# Side-chain changes in a minibinder against a type I restriction-modification specificity protein

The target is a type I restriction modification DNA specificity domain-containing protein from unclassified Nitrospinota, possibly a single domain of it.

Target sequence: MIRTDGYKDTEIGAIPVDWELTFLEKVSDRLKAGGTPKTNVPDYWNGDIPLVKVEDVVNTHKYLLETNLSITKEGLDNSSAYLLPENCLVFSMYGTAGEVAINKIPVAPTQNVLGIIPLKETSVDFLYYALKFSKNRALELIVDRGLSLNILLLRKRRDF

Starting binder, 72 residues: QAFDFFDVLEIAQDGAEAPEGDDEAIAEALERIEERLEERLEESGGVDEEASELVEEIIEDSRERREELRRR

This is the structural model for those sequences.
Amino acid sequence: MIRTDGYKDTEIGAIPVDWELTFLEKVSDRLKAGGTPKTNVPDYWNGDIPLVKVEDVVNTHKYLLETNLSITKEGLDNSSAYLLPENCLVFSMYGTAGEVAINKIPVAPTQNVLGIIPLKETSVDFLYYALKFSKNRALELIVDRGLSLNILLLRKRRDF
Amino acid sequence: QAFDFFDVLEIAQDGAEAPEGDDEAIAEALERIEERLEERLEESGGVDEEASELVEEIIEDSRERREELRRR
Repeated sequence: MIRTDGYKDTEIGAIPVDWELTFLEKVSDRLKAGGTPKTNVPDYWNGDIPLVKVEDVVNTHKYLLETNLSITKEGLDNSSAYLLPENCLVFSMYGTAGEVAINKIPVAPTQNVLGIIPLKETSVDFLYYALKFSKNRALELIVDRGLSLNILLLRKRRDF
Repeated sequence: QAFDFFDVLEIAQDGAEAPEGDDEAIAEALERIEERLEERLEESGGVDEEASELVEEIIEDSRERREELRRR
């Protein structure tokens, strides 16, 4: 359908003609959920690597500067955890799904937190606001159409 | 003509292009975002509810970031 008001119809409603519906993976270099080292191995904990749980994201206003828990390099190396570089995004996938923050330090996300490395040409601040406030238009389609947040992390294509 | 969600995202996207590591350029870009948002709010005949929430968040975040940068 062709409109004359500078907008075009899409499955999430009308958007400006110079905007595109796309997937998060198309504006990201990497999307990956983290992991959690075994809790019963003391040598894995209380190190120099901040570990990001969902509660850390939920309790953060925009910029994540610290976390409640930390792990050692041994904990990182002996788990499915990985180190997310600074100035990326962390996105909660459970409970309060849809909460997002920009990590201003390198961090290790847990399994219910998605690490998002934006493409070089994608503004991290723009993506933060798009993720935070697009859930009624864009992120709801992504979550619903991705079937589950885990599927969105590993193999996903999204429109926006 | 209402000020909508896409108008706000466009302003935020344009303002986020300041060079990394240049605190003064970043602060100026943030100030430009705030000014554009304020001008559009004054010009509009109404504000979309989603846009209103986003505007408040961006202005608060921008003000806090500029204050942080100037303490350095």

The site includes a helical stretch of the target bearing F126, Y129, K132 and F133, a patch formed by I15, P16 and W19, and a loop carrying H61, K62 and Y63. The binder initially faces it with helices 1 and 3. All structures are computed, and the effect of each change is inferred from the predicted interface, with nothing measured.

## Candidate 1: E20D and L54F

With E20D and L54F, predicted affinity is lower than for the starting design. Binder L54, in helix 3, lies against target Y129 and F133, while loop residue E20 only grazes target N87. The candidate cannot be placed reliably, so its contacts are unknown. A phenyl ring may crowd the two target aromatics. The starting design remains the current lead.

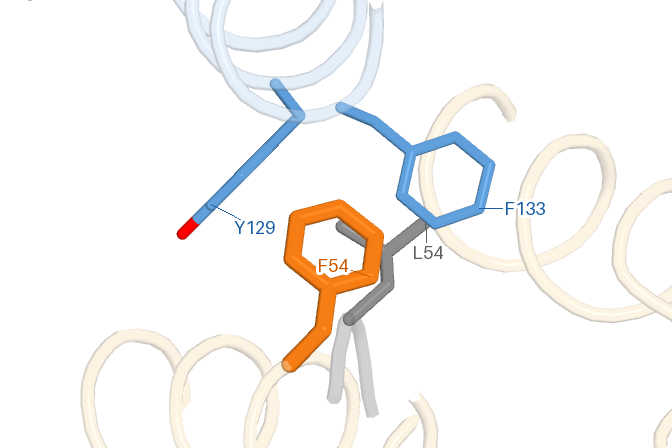
L54F beside target Y129 and F133, with the old side chain gray, the new one orange and target residues blue. The close-ups each come from a single predicted structure, whose polar contacts are dashed; the discussion ignores those that don't recur across predictions.

## Candidate 2: F5W and L54V

F5W with L54V also lowers predicted affinity. Binder F5, in helix 1, shares target F133 with L54, and the changes enlarge one partner while shortening the other. No dependable pose emerges. Valine may fall short of the aromatic surface, or tryptophan may not fit. Neither is kept.

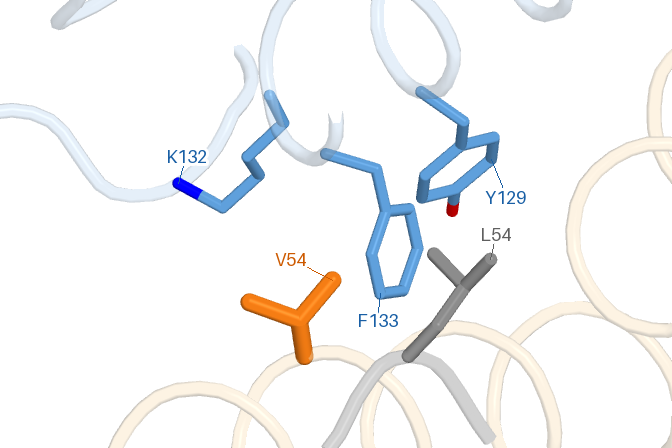
L54V with target Y129, K132 and F133.

## Candidate 3: L9I and R65L

The pair L9I and R65L gives lower predicted affinity and is dropped. Binder L9, in helix 1, contacts target W19 and Y129, and R65, in helix 3, brushes target Y63. The new binding mode is uncertain. Isoleucine branches closer to the backbone than leucine and could fit poorly, although the loss of arginine may also matter.

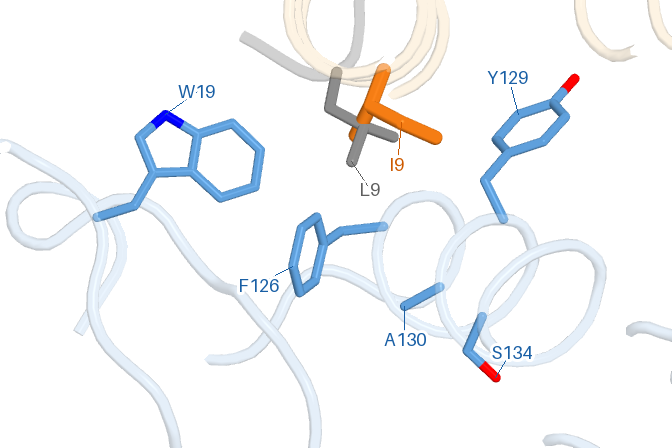
L9I among target W19, F126, Y129, A130 and S134.

## Candidate 4: F6Y and I26E

F6Y and I26E together raise predicted affinity. In helix 1, tyrosine preserves the phenylalanine's contacts with target I15, P16 and W19 while adding a hydroxyl. Position 26, in helix 2, has no persistent partner before or after. Elsewhere, binder L9 gains target F126 and binder E10 gains target R155, while binder E57 loses its hydrogen bond to target H61. Better seating of helix 1 may explain the gain. Both changes enter the current lead.

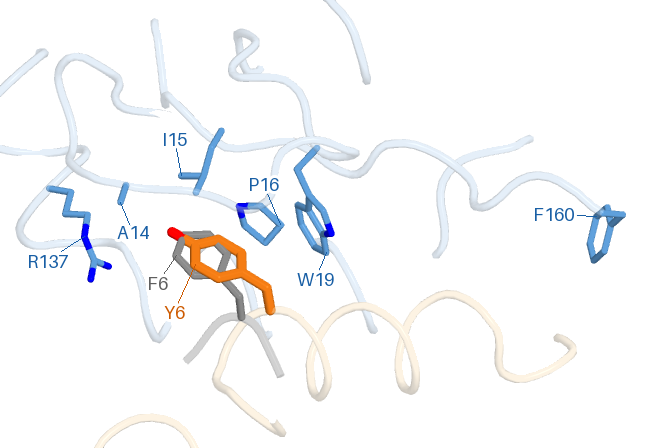
F6Y with target A14, I15, P16, W19, R137 and F160.

## Candidate 5: A12V

A12V alone makes predicted affinity much higher. The alanine, in helix 1, scarcely reaches target S123, whereas valine rests against target D125 and F126. Its additional methyl groups probably fill space beside the aromatic ring and bury more nonpolar surface. V12 is carried forward.

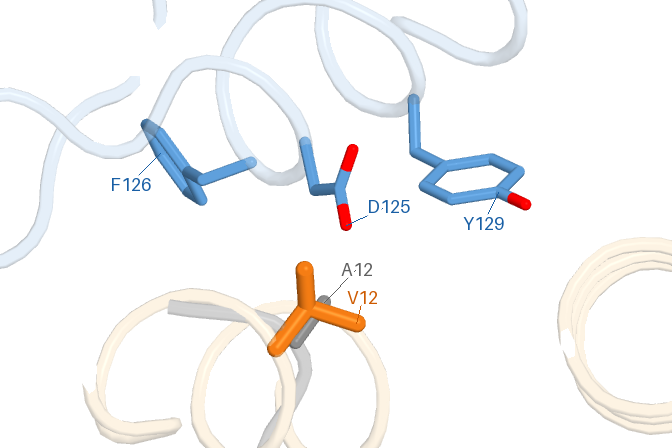
A12V beside target D125, F126 and Y129.

## Candidate 6: L9I and E57Y

Predicted affinity is far lower with L9I and E57Y. In the current lead, L9 spans target W19, F126 and Y129. Binder E57, in helix 3, forms a salt bridge with target K132 and contacts H61 and F133. Tyrosine cannot supply that charge pairing, and isoleucine again accompanies an unresolved pose. Either could be responsible, and both are discarded.

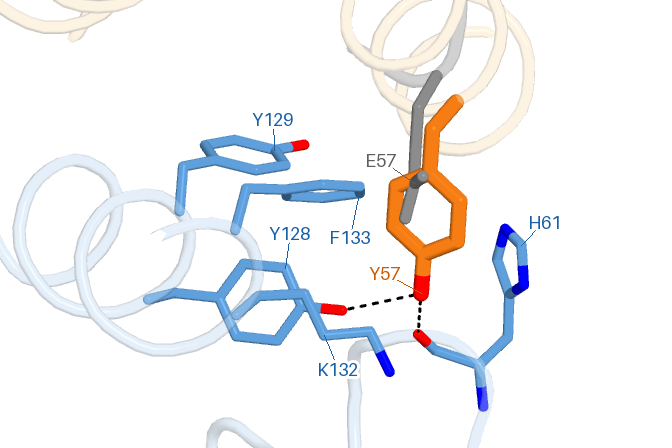
E57Y with target H61, Y128, Y129, K132 and F133.

## Candidate 7: E10Q and E38L

Combining E10Q with E38L yields higher predicted affinity. In helix 1, the glutamate's marginal contact with target W19 gives way to a glutamine lying against target K156. Position 38, in helix 2, stays off the interface, and binder E20 gains contact with target E86. The new contacts may help, as may removing two charges from an acidic binder. The pair joins the current lead.

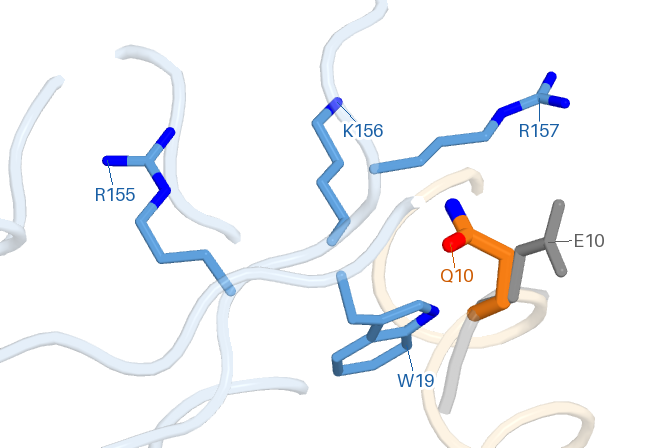
E10Q near target W19, R155, K156 and R157.

## Candidate 8: Y6A, Q10E and V12I

Y6A, Q10E and V12I, all in helix 1, lower predicted affinity sharply. Binder Y6 covers target I15, P16, W19 and L154, of which alanine retains only W19. Position 10 loses target K156, and binder E57 loses target F133. I12 keeps the valine's partners, target D125 and F126. Uncovering the nonpolar patch is a plausible cost, and the set is not retained.

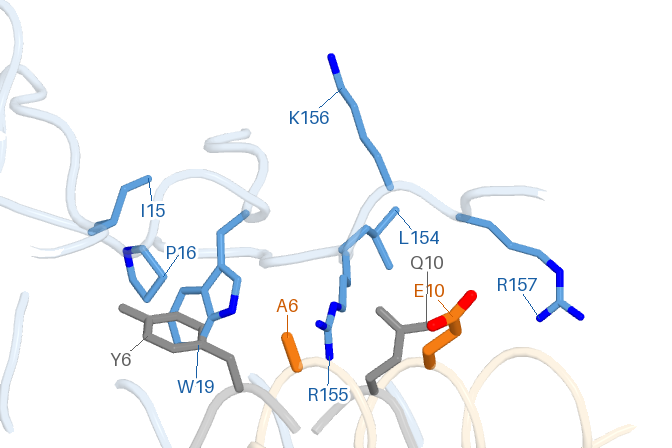
Y6A and Q10E with target I15, P16, W19, L154, R155, K156 and R157.

## Candidate 9: Y6A and Q10E

Y6A and Q10E, with V12 left intact, give lower predicted affinity than the current lead and are dropped. The pose shifts: A6 contacts target W19 and R155 but not I15 or P16, and E10 only skims target R155. Binder D4 loses its hydrogen bond to target Y7, and binder L9 trades target W19 for A130. The decline is smaller than in candidate 8, suggesting that isoleucine at 12 adds a penalty in this background, though its contacts do not show why.

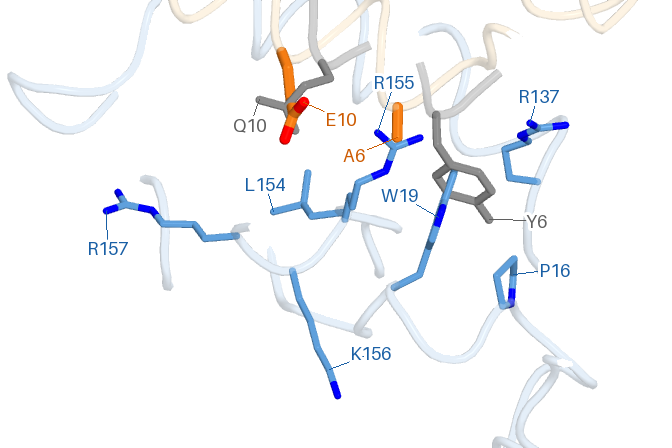
Y6A and Q10E with target P16, W19, R137, L154, R155, K156 and R157.

## Candidate 10: E20W

The single change E20W lowers predicted affinity. The loop glutamate hydrogen-bonds to target N87, although it also lies against the like-charged E86. Tryptophan finds no lasting partner, and binder L9 loses target W19. Relieving the repulsion apparently does not offset the lost contacts, so E20 stays.

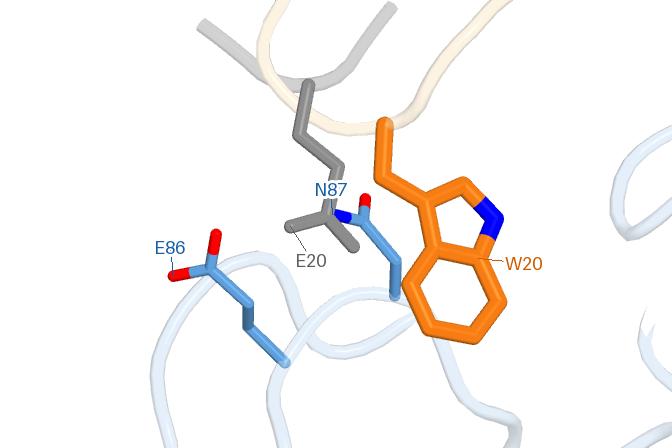
E20W near target E86 and N87.

## Candidate 11: Y6E, D14F and E17I

Y6E, D14F and E17I bring a large fall in predicted affinity. E6 contacts target W19 and L152 but gives up I15, P16 and L154. At the margin of helix 1, F14 touches the target only lightly, as the aspartate did. Loop residue 17 loses its hydrogen bond to the backbone of target V124. Binder Q10 gains target F160, while L9 loses target W19. A carboxylate is probably a poor cover for the nonpolar patch, though the other changes may contribute. None is kept.

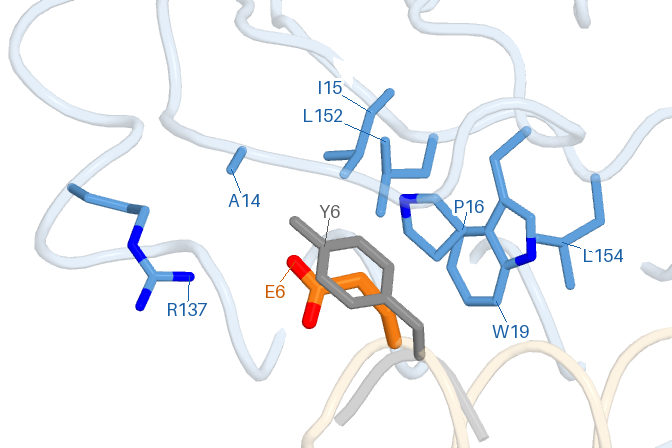
Y6E with target A14, I15, P16, W19, R137, L152 and L154.

## Candidate 12: Q13Y and R65F

Predicted affinity is lower for Q13Y with R65F. Binder Q13, in helix 1, hydrogen-bonds to the backbone of target E121 and S123. Tyrosine keeps its contact with target F126 and reaches K156, but forfeits those bonds. F65 retains target Y63 and removes a positive charge near target K104. Meanwhile, binder V12 loses target D125, and binder E26 comes close to that like charge. The lost hydrogen bonds may outweigh the gains, and the current lead stands.

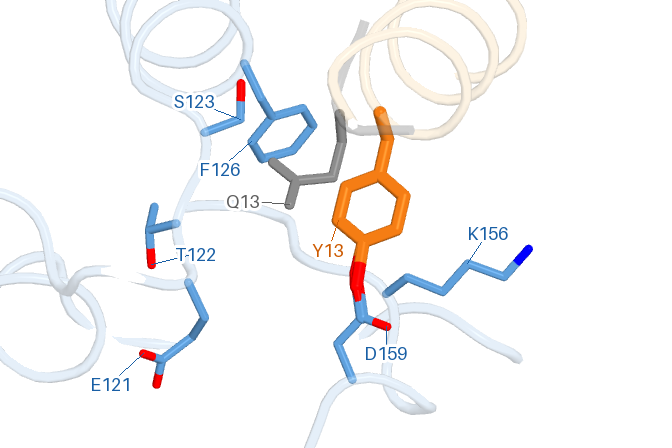
Q13Y with target E121, T122, S123, F126, K156 and D159.

## Candidate 13: F3L, G21S and I58V

With F3L, G21S and I58V, predicted affinity is higher. Loop positions 3 and 21 have no consistent partners in either form, and V58, in helix 3, contacts target Y129 as isoleucine did. Binder L9, V12 and E53 gain target A130, Y129 and F133, respectively, while binder E20 leaves target E86. The smaller valine might let the helices settle closer, but its effect is not isolated. All three changes are adopted.

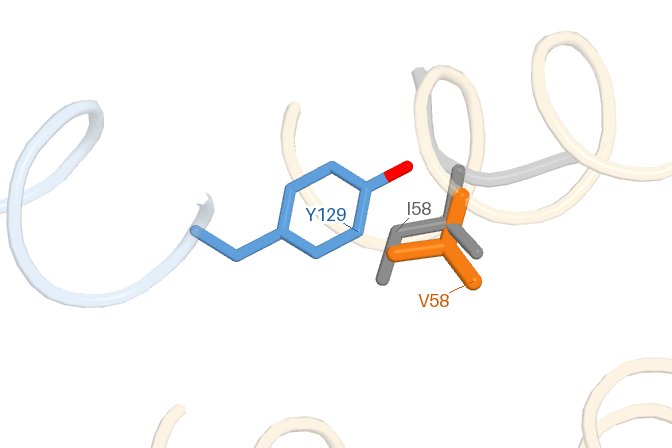
I58V beside target Y129.

## Candidate 14: Y6E and E57K

Y6E paired with E57K lowers predicted affinity. Position 6 loses target Y7, I15, P16 and W19, and binder D4 no longer hydrogen-bonds to target Y7. K57 lies along target Y128, Y129, K132 and F133 and hydrogen-bonds to Y128, but cannot form the salt bridge with K132. Its broader contact does not appear to compensate for the missing ring and charge pair. Both changes are set aside.

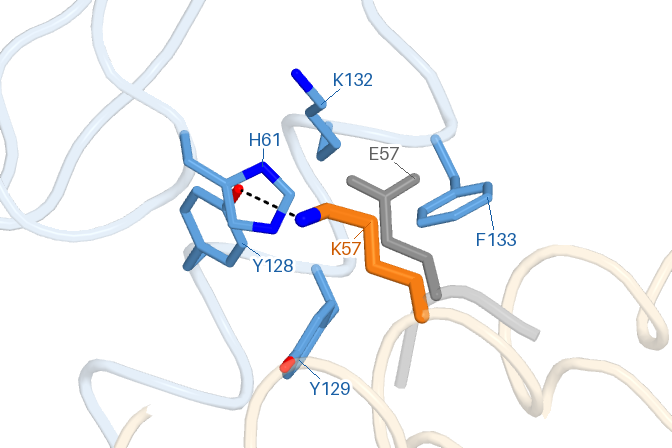
E57K with target H61, Y128, Y129, K132 and F133.

## Candidate 15: E17L and L54Q

For E17L and L54Q, predicted affinity is lower. Position 17 has no stable partner here as either residue. Q54 keeps target F133 but loses Y129, and binder V58 gains target F133 as binder E53 loses it. A polar amide probably suits this aromatic surface less well than leucine. The current lead is unchanged.

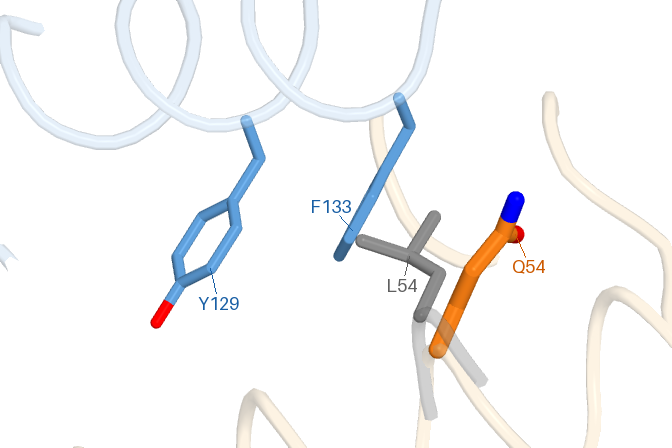
L54Q beside target Y129 and F133.

## Candidate 16: Q10N, E26R and E57D

Q10N, E26R and E57D result in lower predicted affinity. N10 makes fuller contact with target W19, and D57 preserves both the salt bridge to target K132 and the contact with F133. Reversing the charge at 26 swaps a salt bridge with target K104 for one with D125, while binder E20 takes up K104. However, binder Q13 loses its hydrogen bonds to the target backbone, which may explain the decline. The set is dropped.

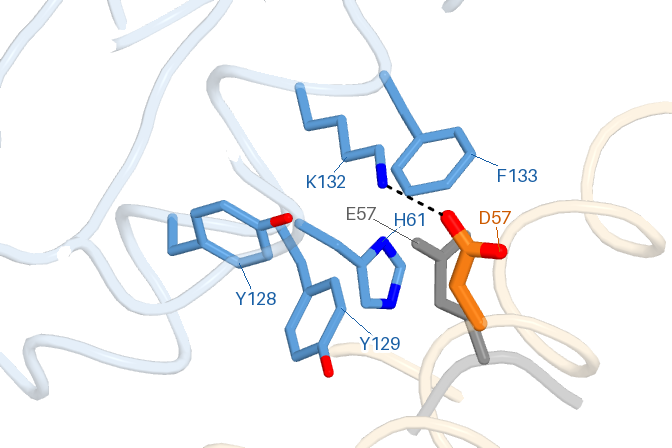
E57D with target H61, Y128, Y129, K132 and F133.

## Candidate 17: Q10N, L30R and E57K

The combination of Q10N, L30R and E57K lowers predicted affinity. N10 hydrogen-bonds to target R155. In helix 2, where leucine made only glancing contacts, R30 forms a salt bridge with target D125 and a hydrogen bond with Y63, but approaches the positive K62. K57 contacts target K132 and F133 without the salt bridge. Placing positive charges beside target lysines may cost more than the new bonds return. None of these changes is retained.

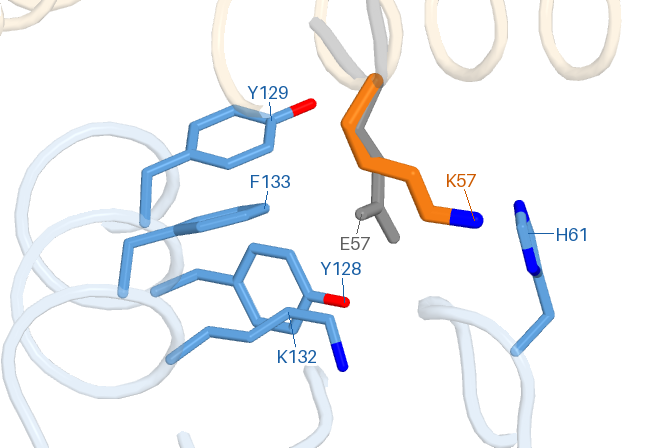
E57K among target H61, Y128, Y129, K132 and F133.

## Candidate 18: D4F and F5H

Predicted affinity is lower with D4F and F5H. In the loop before helix 1, phenylalanine replaces the aspartate's hydrogen bond to target Y7 with a faint contact. The more polar H5 leaves target F133 and merely grazes L152. Either loss could account for the result, and both changes are discarded.

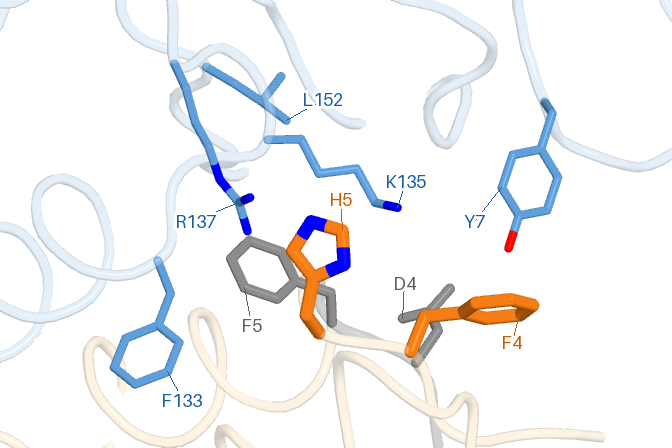
F5H and D4F with target Y7, F133, K135, R137 and L152.

## The final design

Candidate 13 is the best overall, with a confidently modelled interface and much higher predicted affinity than the starting design. It carries F3L, F6Y, E10Q, A12V, G21S, I26E, E38L and I58V.

Final sequence: QALDFYDVLQIVQDGAEAPESDDEAEAEALERIEERLLERLEESGGVDEEASELVEEVIEDSRERREELRRR

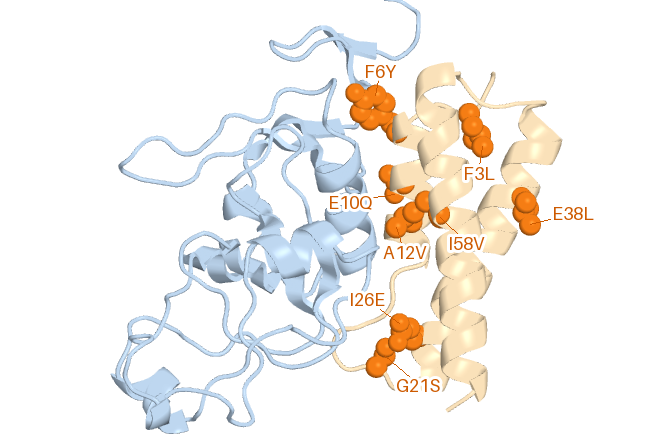
The final complex, with the target pale blue, the binder pale orange and side chains that differ from the start as orange spheres.

## What the predictions favor

The predictions favor nonpolar side chains fitted to the target's F126, Y129 and F133, supplied by binder F5, L9, V12, L54 and V58. Valine at 12 has the clearest support, as the only gain traced to a single change. An aromatic ring at binder position 6 suits the target's I15, P16 and W19 patch.

Around this core, they favor specific polar partners: binder D4 for target Y7, glutamine at 13 for the backbone of target E121 and S123, and glutamate at 57 for target K132. The final model also pairs binder E26 with target K104, and binder D61 hydrogen-bonds to target H61 and Y129, though position 61 is never varied.

Changes to avoid include alanine or glutamate at 6, isoleucine at 9 or 12, phenylalanine, valine or glutamine at 54, and lysine or tyrosine at 57. Those cautions rest on combined changes and are provisional. Large rings in place of hydrogen-bonding residues at 4, 13 and 20 also accompany lower predicted affinity, with only E20W tested alone.